# Designing an antibody Fv against the bacterial zinc chelation protein SecC

Target sequence: MGVAKLGTKRRPAVVRVRTEERAMEILDLCNEHGIQVIIGIEPDEQENISDVERILSKPAPAKAPPRVGRNDYCPCGSGKKYKKCCARLAPGA

Starting Fv, numbered sequentially along each chain: VH: QVQLVQSGAEVKKPGASVKVSCKAFGYDFTSYHLHWVRQAPGQGLEWVGWIRPKNGKTNYAQKFQGRVTMTRDTSISTAYMELSRLRSDDTAVYYCARFPFFGSSSNIWGQGTMVTVSS VL: DIQMTQSPSSVSASVGDRVTIACRASESVYFLLNWYQQRPGKAPQLLIYAISKLASGVPSRFSGSGSGTDFTLTINSLQPEDFATYYCQQNLSFPFTFGGGTKLEIK

Here is the predicted structure of the unmutated complex.
């Protein structure tokens, strides 16, 4: 299956923010970069703009962010892969 | 109380311009887009455009491009919509509004300004 | 631009009736679909946002449903104050377009 590129009409970026003012900031940023975005506003939830962050930071080939237990398993030894545990990457989620 | 208060009714001749004002009360004027919507007598709602009061950036519906100018004065929390080269089919009630921006529930409408264009 | 098509353009109904109004978008608007009520001589007022969420102060006899391109406003047990014109609106992308409206008249 061909995967639509994130930030397009077929695969819009999906983000959650807490206020309309923040939503305006994210929309402006996305418009500047040609990103199709769907913005949820949830005052009682933490912000999650990771879809937009991934699109905008994508061409950083010189930096390989360290992956906790970059091997397949979470450091807890649960048998789960780190990506399945760490899909809840906390900063700004 | 949060509200938007618009200037009074205008009667204009074809070819003239009209400038409608919209003063905001009870909220941070610079934090939200302000939209303009018009409604001709007996007709539906038509989006004219928005202004972002923080920086004055605008976005106009293509139909109005070149005839509409939206401005604001943040020191008095007031937005303006000017429509030039008026024609009889510009006769409408013009509203300023904050309405849902994406998943928000904003719902603040001005009372409307009737602009009548007749010879 | 995303076109919004409403049907019917008008409907006659009696107090106590159930009424359904349809709205179709020319392309997916996901969940970014709102409904407004406009009483004669008044500004529109938000009725429903995000397809199905009732705006503050809106009675539970109003409900919204649908997804993607096809949406429905339902009014159960019509009251005298419900005779008005109803508009759908997409707020996915500018221009935020409205449907043509559905006028609900007393029979």
């Amino acid at each position: 299956m061909g995967v639509a590129k994130l930030g397009t009409k077929r695969r819009p970026a999906v983000v959650r923010v807490r206020t309309e003012e923040r939503a305006m900031e994210i929309l402006d940023l996305c418009n500047e970069h040609g990103i199709q975005v769907i913005i949820g506003i949830e005052p009682d939830e933490q912000e999650n703009i990771s879809d937009v962050e991934r699109i905008l930071s994508k061409p950083a080939p010189a930096k390989a962010p360290p992956r906790v237990g970059r091997n397949d398993y979470c450091p807890c030894g649960s048998g789960k892969k780190y990506k399945k545990c760490c899909a809840r990457l906390a900063p700004g989620a | 109380q949060v509200q938007l208060v618009q200037s009074g009714a205008e009667v204009k001749k074809p070819g003239a311009s009209v400038k409608v004002s919209c003063k905001a009360f009870g909220y941070d004027f610079t934090s939200y887009h302000l939209h303009w919507v018009r409604q001709a007598p007996g007709q539906g709602l038509e989006w004219v455009g928005w202004i972002r009061p923080k920086n004055g950036k605008t976005n106009y519906a293509q139909k109005f491009q070149g005839r509409v100018t939206m401005t604001r004065d943040t020191s008095i929390s007031t937005a303006y919509m000017e429509l030039s080269r008026l024609r009889s089919d510009d006769t409408a009630v013009y509203y300023c509004a904050r309405f849902p921006f994406f998943g928000s529930s904003s719902n603040i409408w001005g009372q409307g300004t009737m602009v009548t264009v007749s010879s | 631009d995303i076109q919004m098509t409403q049907s019917p353009s008008s409907v006659s109904a009696s107090v106590g009736d159930r009424v359904t109004i349809a709205c179709r978008a020319s392309e997916s608007v996901y969940f970014l679909l709102n409904w407004y009520q406009q009483r004669p001589g008044k500004a529109p007022q938000l009725l429903i946002y995000a397809i199905s969420k009732l705006a503050s102060g809106v009675p539970s006899r109003f409900s919204g449903s649908g997804s993607g391109t096809d949406f429905t406003l339902t009014i159960n047990s019509l009251q005298p104050e419900d005779f008005a014109t109803y508009y759908c609106q997409q707020n996915l992308s500018f221009p935020f377009t409205f449907g043509g409206g559905t006028k609900l008249e007393i029979k």

None of these antibodies has been made or assayed; every structure and binding effect is a prediction.

## Heavy CDR3 and the light-chain loops

Q: What do heavy S31N in CDR1 and heavy F101I in CDR3 do together?

A: Predicted binding is essentially unchanged, and the starting design stays. Heavy N31 gains a contact with target E21. The smaller heavy I101 still lies against target E20 and M24 and adds A23, while the pose shifts and heavy S104 hydrogen-bonds to target E20. Extra contacts need not bring a net gain.

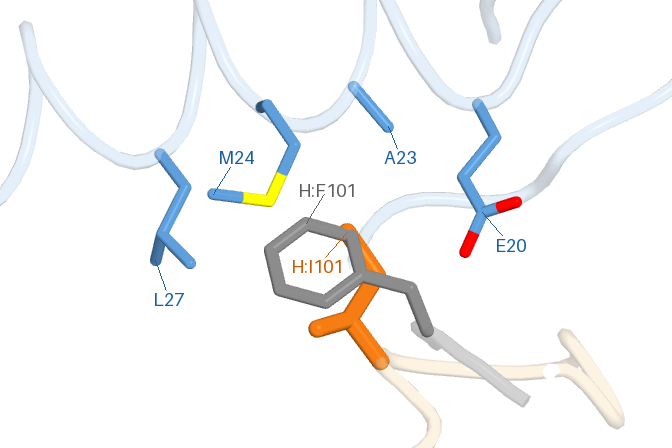
Heavy F101I beside target E20, A23, M24 and L27, with the old side chain gray, the new one orange and target residues blue. The close-ups each come from a single predicted structure, whose polar contacts are dashed; the text follows the consensus of the predictions, so the two can differ.

Q: What if heavy F101I is paired with light K53Y in CDR2?

A: Predicted affinity falls. Light K53 has no lasting target contact beforehand, and the variant cannot be placed reliably, so contacts offer no explanation. The previous trial casts suspicion on light K53Y, but neither substitution is tried alone.

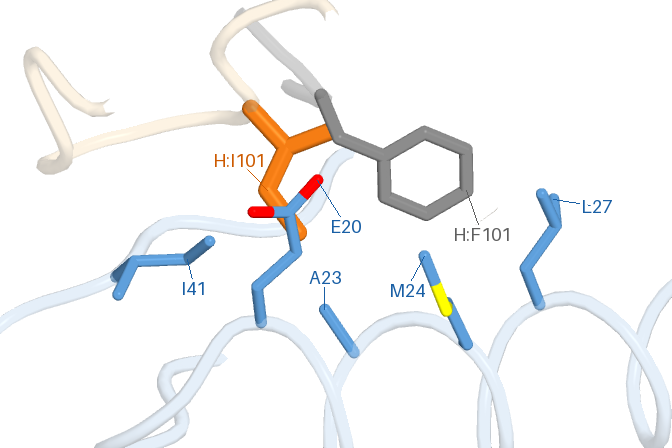
Heavy F101I, overlaid on the earlier pose, near target E20, A23, M24, L27 and I41.

Q: How does light L92F in CDR3 fare alone?

A: Predicted affinity rises sharply, making this the best design so far. The leucine only grazes target Q36 and V37. The phenylalanine nestles against target K9, P12, Q36 and I38, and its backbone hydrogen-bonds to Q36. The larger ring probably covers nonpolar surface that leucine cannot reach.

The pose also shifts. Heavy H33 gains contact with target L27 and a hydrogen bond to target D28, although heavy F101 leaves target E20 and heavy D28 nears the like-charged target E21.

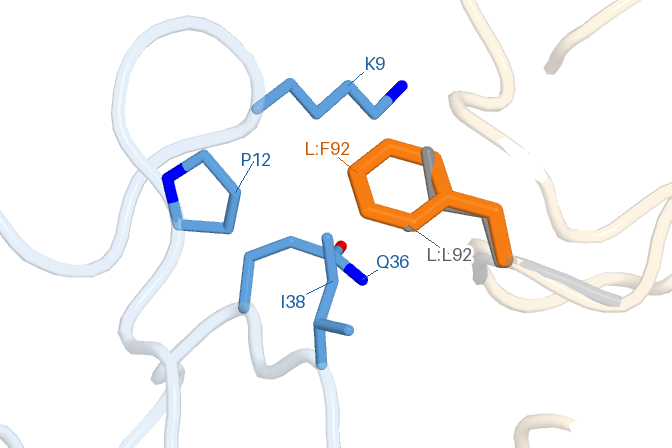
Light L92F among target K9, P12, Q36 and I38, with the old binder overlaid on the new pose.

## The CDR1 loops

Q: With light F92 carried forward, what follows from heavy H33M and light S28V?

A: The pair is predicted to be highly damaging. Heavy M33 keeps the contact with target M24 but loses histidine's contact with L27 and hydrogen bond to D28 on the same helix. Light V28 gives up serine's hydrogen bond to the target L89 backbone and its contact with P91, and the pose shifts. Neither new side chain is a good hydrogen-bond partner, so either could be responsible.

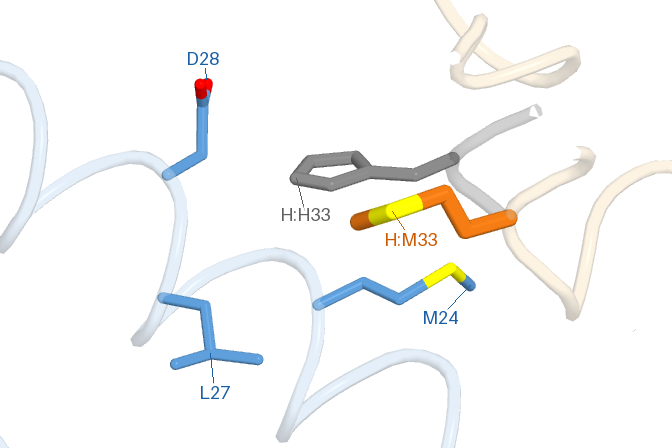
Heavy H33M beside target M24, L27 and D28.

Q: What is the effect of reversing a charge with light E27R?

A: Predicted binding is greatly reduced. Light E27 forms a salt bridge with target K9, whereas the variant has no dependable pose. Arginine probably turns that attraction into repulsion near target K9 and R10.

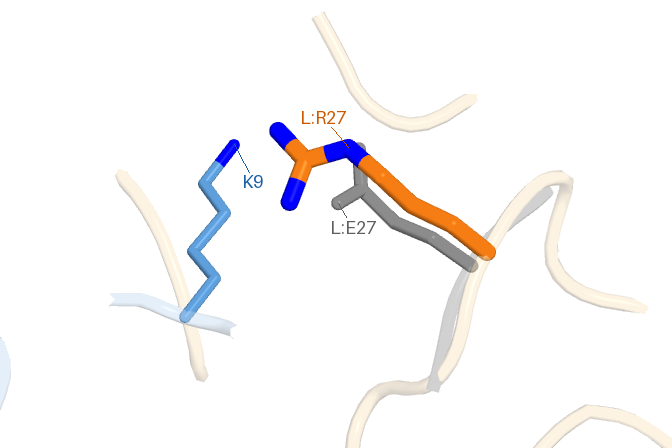
Light E27R, overlaid on the earlier pose, near target K9.

## Around the target's helix and strand

Q: How do two CDR3 tyrosines, heavy F102Y and S106Y, affect the design?

A: They are predicted to weaken binding. Heavy F102 touches target L27, V37, I38 and I39, but tyrosine retains only I39, perhaps because a hydroxyl at the ring's tip fits poorly there. Heavy position 106 only brushes target E20 with either residue. A new salt bridge from heavy R98 to target E20 does not rescue the pair.

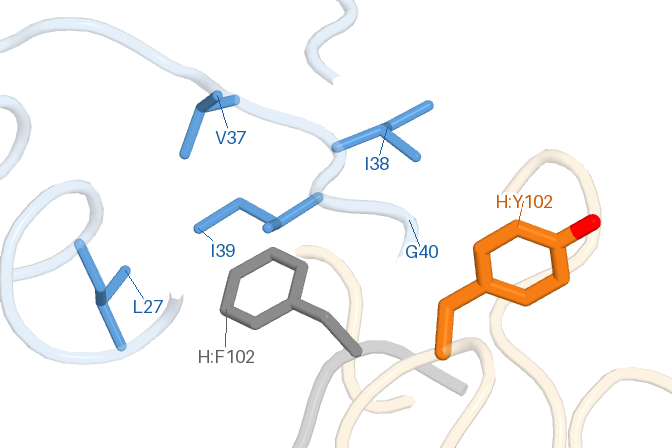
Heavy F102Y beside target L27, V37, I38, I39 and G40.

Q: What happens with heavy R52L in CDR2 and light F94T in CDR3?

A: Predicted affinity falls steeply, and no reliable pose emerges. Leucine cannot replace the salt bridge from heavy R52 to target D28, and threonine offers target L27 much less nonpolar surface than light F94 does. The trial cannot separate these likely losses.

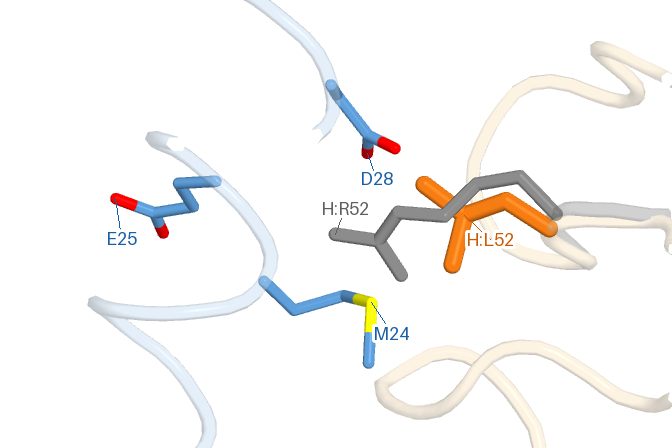
Heavy R52L, overlaid on the earlier pose, near target M24, E25 and D28.

Q: What comes of light S28R and Y30F, both in CDR1?

A: The combination is predicted to be deleterious. Light R28 keeps the hydrogen bond to the target L89 backbone but loses P91. Light F30 still rests on target P12, I38 and L89, but loses A90 and tyrosine's hydrogen bonds to the backbone of target K9 and R10. The missing hydroxyl is a plausible cause, though it is not isolated.

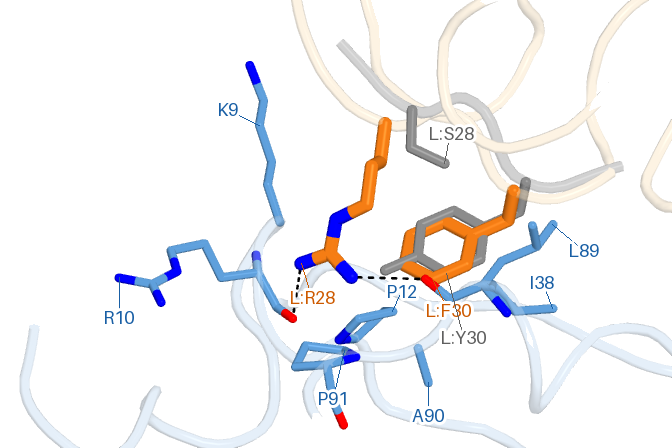
Light Y30F and S28R with target K9, R10, P12, I38, L89, A90 and P91.

Q: How does the design respond to heavy H33L with light S93A in CDR3?

A: Predicted binding is much reduced. Like methionine earlier, heavy L33 touches target M24 but neither L27 nor D28. Light A93 loses serine's hydrogen bond to target Q36, and a new one from heavy N55 to target D28 does not compensate. Histidine may suit this spot better than a nonpolar residue, although both replacements come with a second substitution.

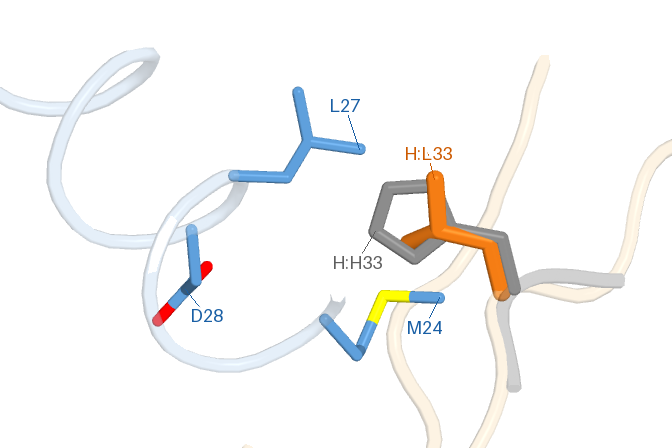
Heavy H33L beside target M24, L27 and D28.

Q: What do heavy W50Y in CDR2 and heavy F102S in CDR3 do?

A: They are predicted to strengthen binding, and both join light F92 in the best design so far. Heavy W50 hardly reaches target N31, whereas the tyrosine hydrogen-bonds to target D28. Heavy S102 trades the ring's nonpolar contacts for a hydrogen bond to the backbone of target I39, suggesting that this strand accepts a small polar partner.

Heavy K54 also gains a salt bridge to target E21, which is no longer close to heavy D28. Neither substitution can take sole credit.

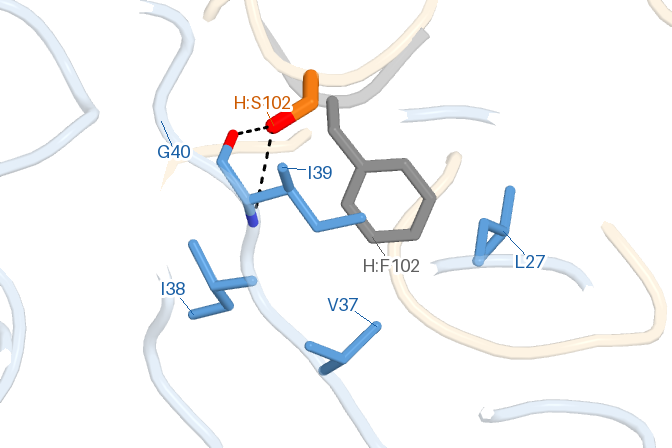
Heavy F102S beside target L27, V37, I38, I39 and G40.

## The patch around target P12 and I38

Q: On this background, what is the result of heavy Y32A in CDR1 with light F92S?

A: The pair is predicted to be severely deleterious. It removes the heavy-chain ring lying against target E20 and M24 and the light-chain ring covering target K9, P12, Q36 and I38. The variant's placement is too uncertain to describe new contacts.

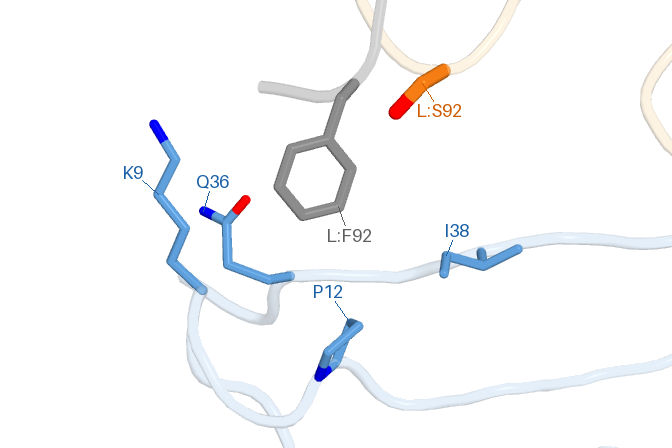
Light F92S with target K9, P12, Q36 and I38.

Q: And light F92S by itself?

A: Predicted affinity again falls sharply, with no trustworthy pose. Serine is presumably too small to cover target P12 and I38. Because this substitution is enough for a large loss, the previous trial says little about heavy Y32A.

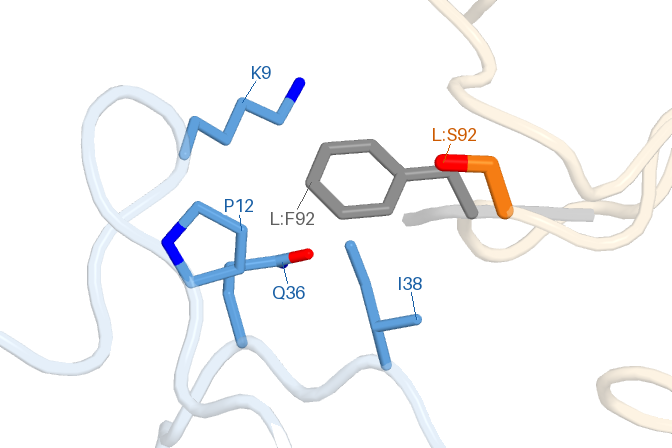
Light F92S beside target K9, P12, Q36 and I38.

Q: What happens when light Y30N accompanies light S93P?

A: This is predicted to weaken binding greatly, and the pose is unresolved. Asparagine probably cannot both cover target P12 and I38 and reach the K9 and R10 backbone as tyrosine does. Proline lacks the hydroxyl that light S93 can offer target Q36, and may distort the loop beside light F92. Either could account for the result.

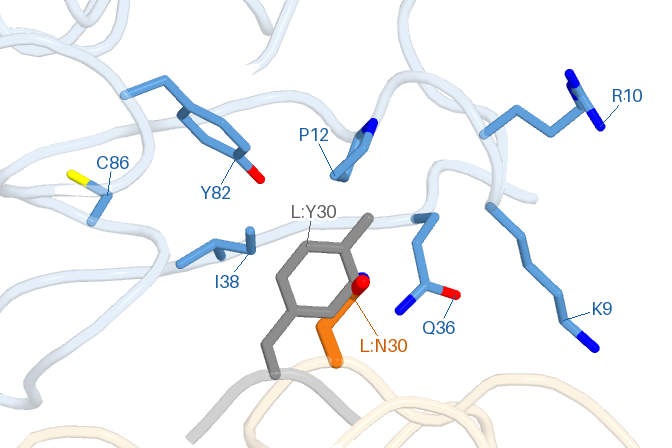
Light Y30N with target K9, R10, P12, Q36, I38, Y82 and C86.

Q: How does light Y30R fare alone?

A: It is predicted to be very damaging. Yet arginine keeps the hydrogen bonds to the target K9 and R10 backbone and the contacts with P12 and I38, so the contacts do not explain the loss. A flexible, positive side chain may be costly beside two basic target residues.

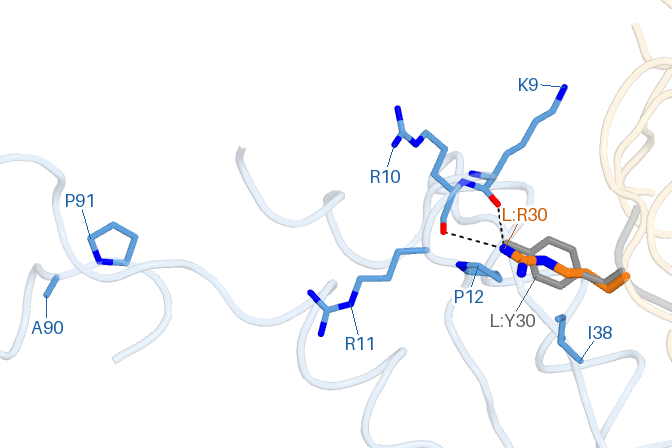
Light Y30R with target K9, R10, R11, P12, I38, A90 and P91.

## Heavy CDR2 and CDR3

Q: What do heavy F99L and S102T, both in CDR3, change?

A: Predicted binding is improved, and both enter the best design so far. Heavy T102 keeps the hydrogen bond to the target I39 backbone and adds contact with I41, plausibly through its extra methyl group. Heavy position 99 has no persistent target contact with either residue, but could influence the loop's shape.

Nearby, heavy Y50 moves its hydrogen bond from target D28 to N31, and heavy N55 bonds to target D28. Heavy H33 lets go of target L27 and D28, so those contacts appear dispensable here and may not explain the earlier results at that position.

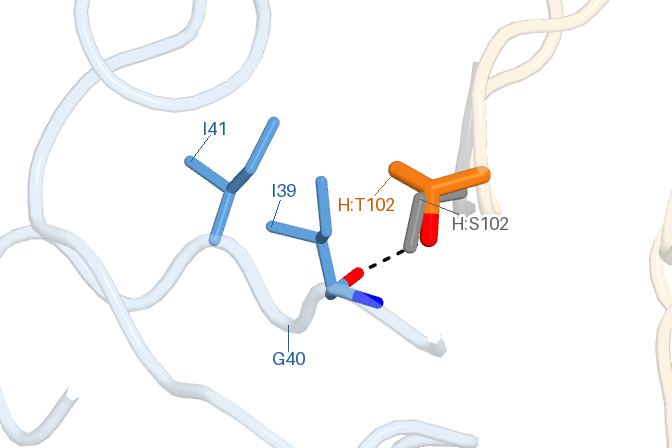
Heavy S102T beside target I39, G40 and I41.

Q: What follows from heavy Y50D with heavy F101H?

A: Predicted affinity falls a long way. Heavy D50 loses the hydrogen bond to target N31 and brings negative charge toward an acidic helix. Heavy H101 retains target M24 and L27 but loses E20 and A23. The links from heavy K54 to target E21 and heavy N55 to target D28 also disappear, although heavy Y32 gains a hydrogen bond to target E21. Repulsion and poorer packing may both contribute.

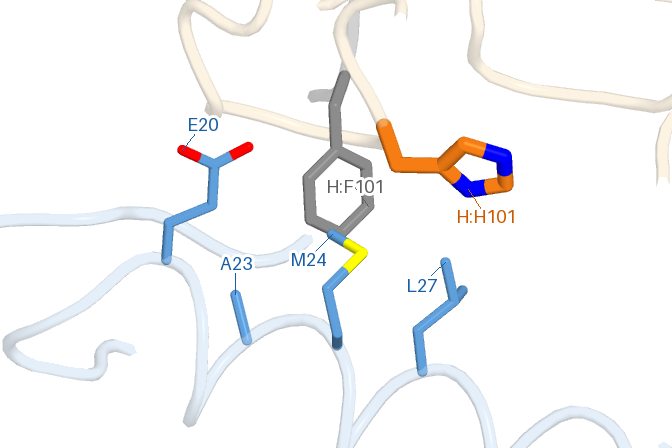
Heavy F101H beside target E20, A23, M24 and L27.

## The whole interface

The best design overall carries light L92F and heavy W50Y, F99L and F102T, the last reached by way of serine. Its predicted binding is greatly improved over the start, and its interface is modelled with confidence.

Final sequence: VH: QVQLVQSGAEVKKPGASVKVSCKAFGYDFTSYHLHWVRQAPGQGLEWVGYIRPKNGKTNYAQKFQGRVTMTRDTSISTAYMELSRLRSDDTAVYYCARLPFTGSSSNIWGQGTMVTVSS VL: DIQMTQSPSSVSASVGDRVTIACRASESVYFLLNWYQQRPGKAPQLLIYAISKLASGVPSRFSGSGSGTDFTLTINSLQPEDFATYYCQQNFSFPFTFGGGTKLEIK

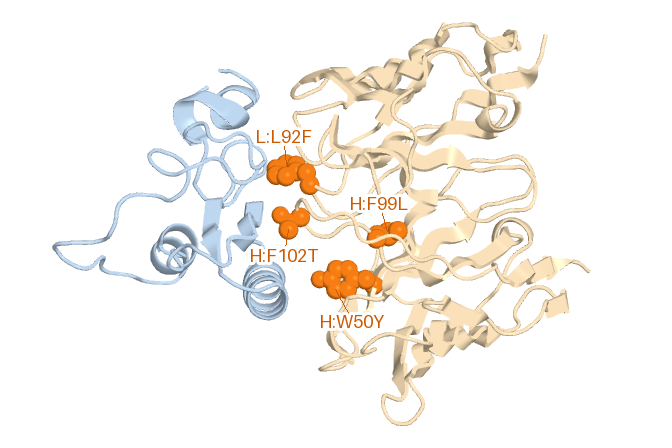
The final complex, with the target pale blue, the binder pale orange and side chains that differ from the start as orange spheres.

On the light chain, the predictions favor aromatic rings over target P12 and I38. Light F92 has the clearest support, alongside light Y30, which also hydrogen-bonds to the target backbone. Light F31 shares this patch but is never varied. An acidic light E27 suits target K9. With less certainty, the predictions favor hydrogen-bonding serines at light 28 and 93, and light F94 against target L27.

On the heavy chain, the evidence comes from paired substitutions. The favored design meets target D28 and E21 with basic heavy R52 and K54, offers the helix a hydrogen bond from heavy Y50, and covers target M24 with heavy H33 and F101. At heavy 102, a small hydroxyl-bearing residue such as threonine suits the target I39 backbone.

The predictions argue against arginine at light 27 or 30, beside the target's basic loop, and against shrinking light F92. More tentatively, they disfavor an acid at heavy 50, nonpolar replacements for heavy H33 or R52, and tyrosine at heavy 102.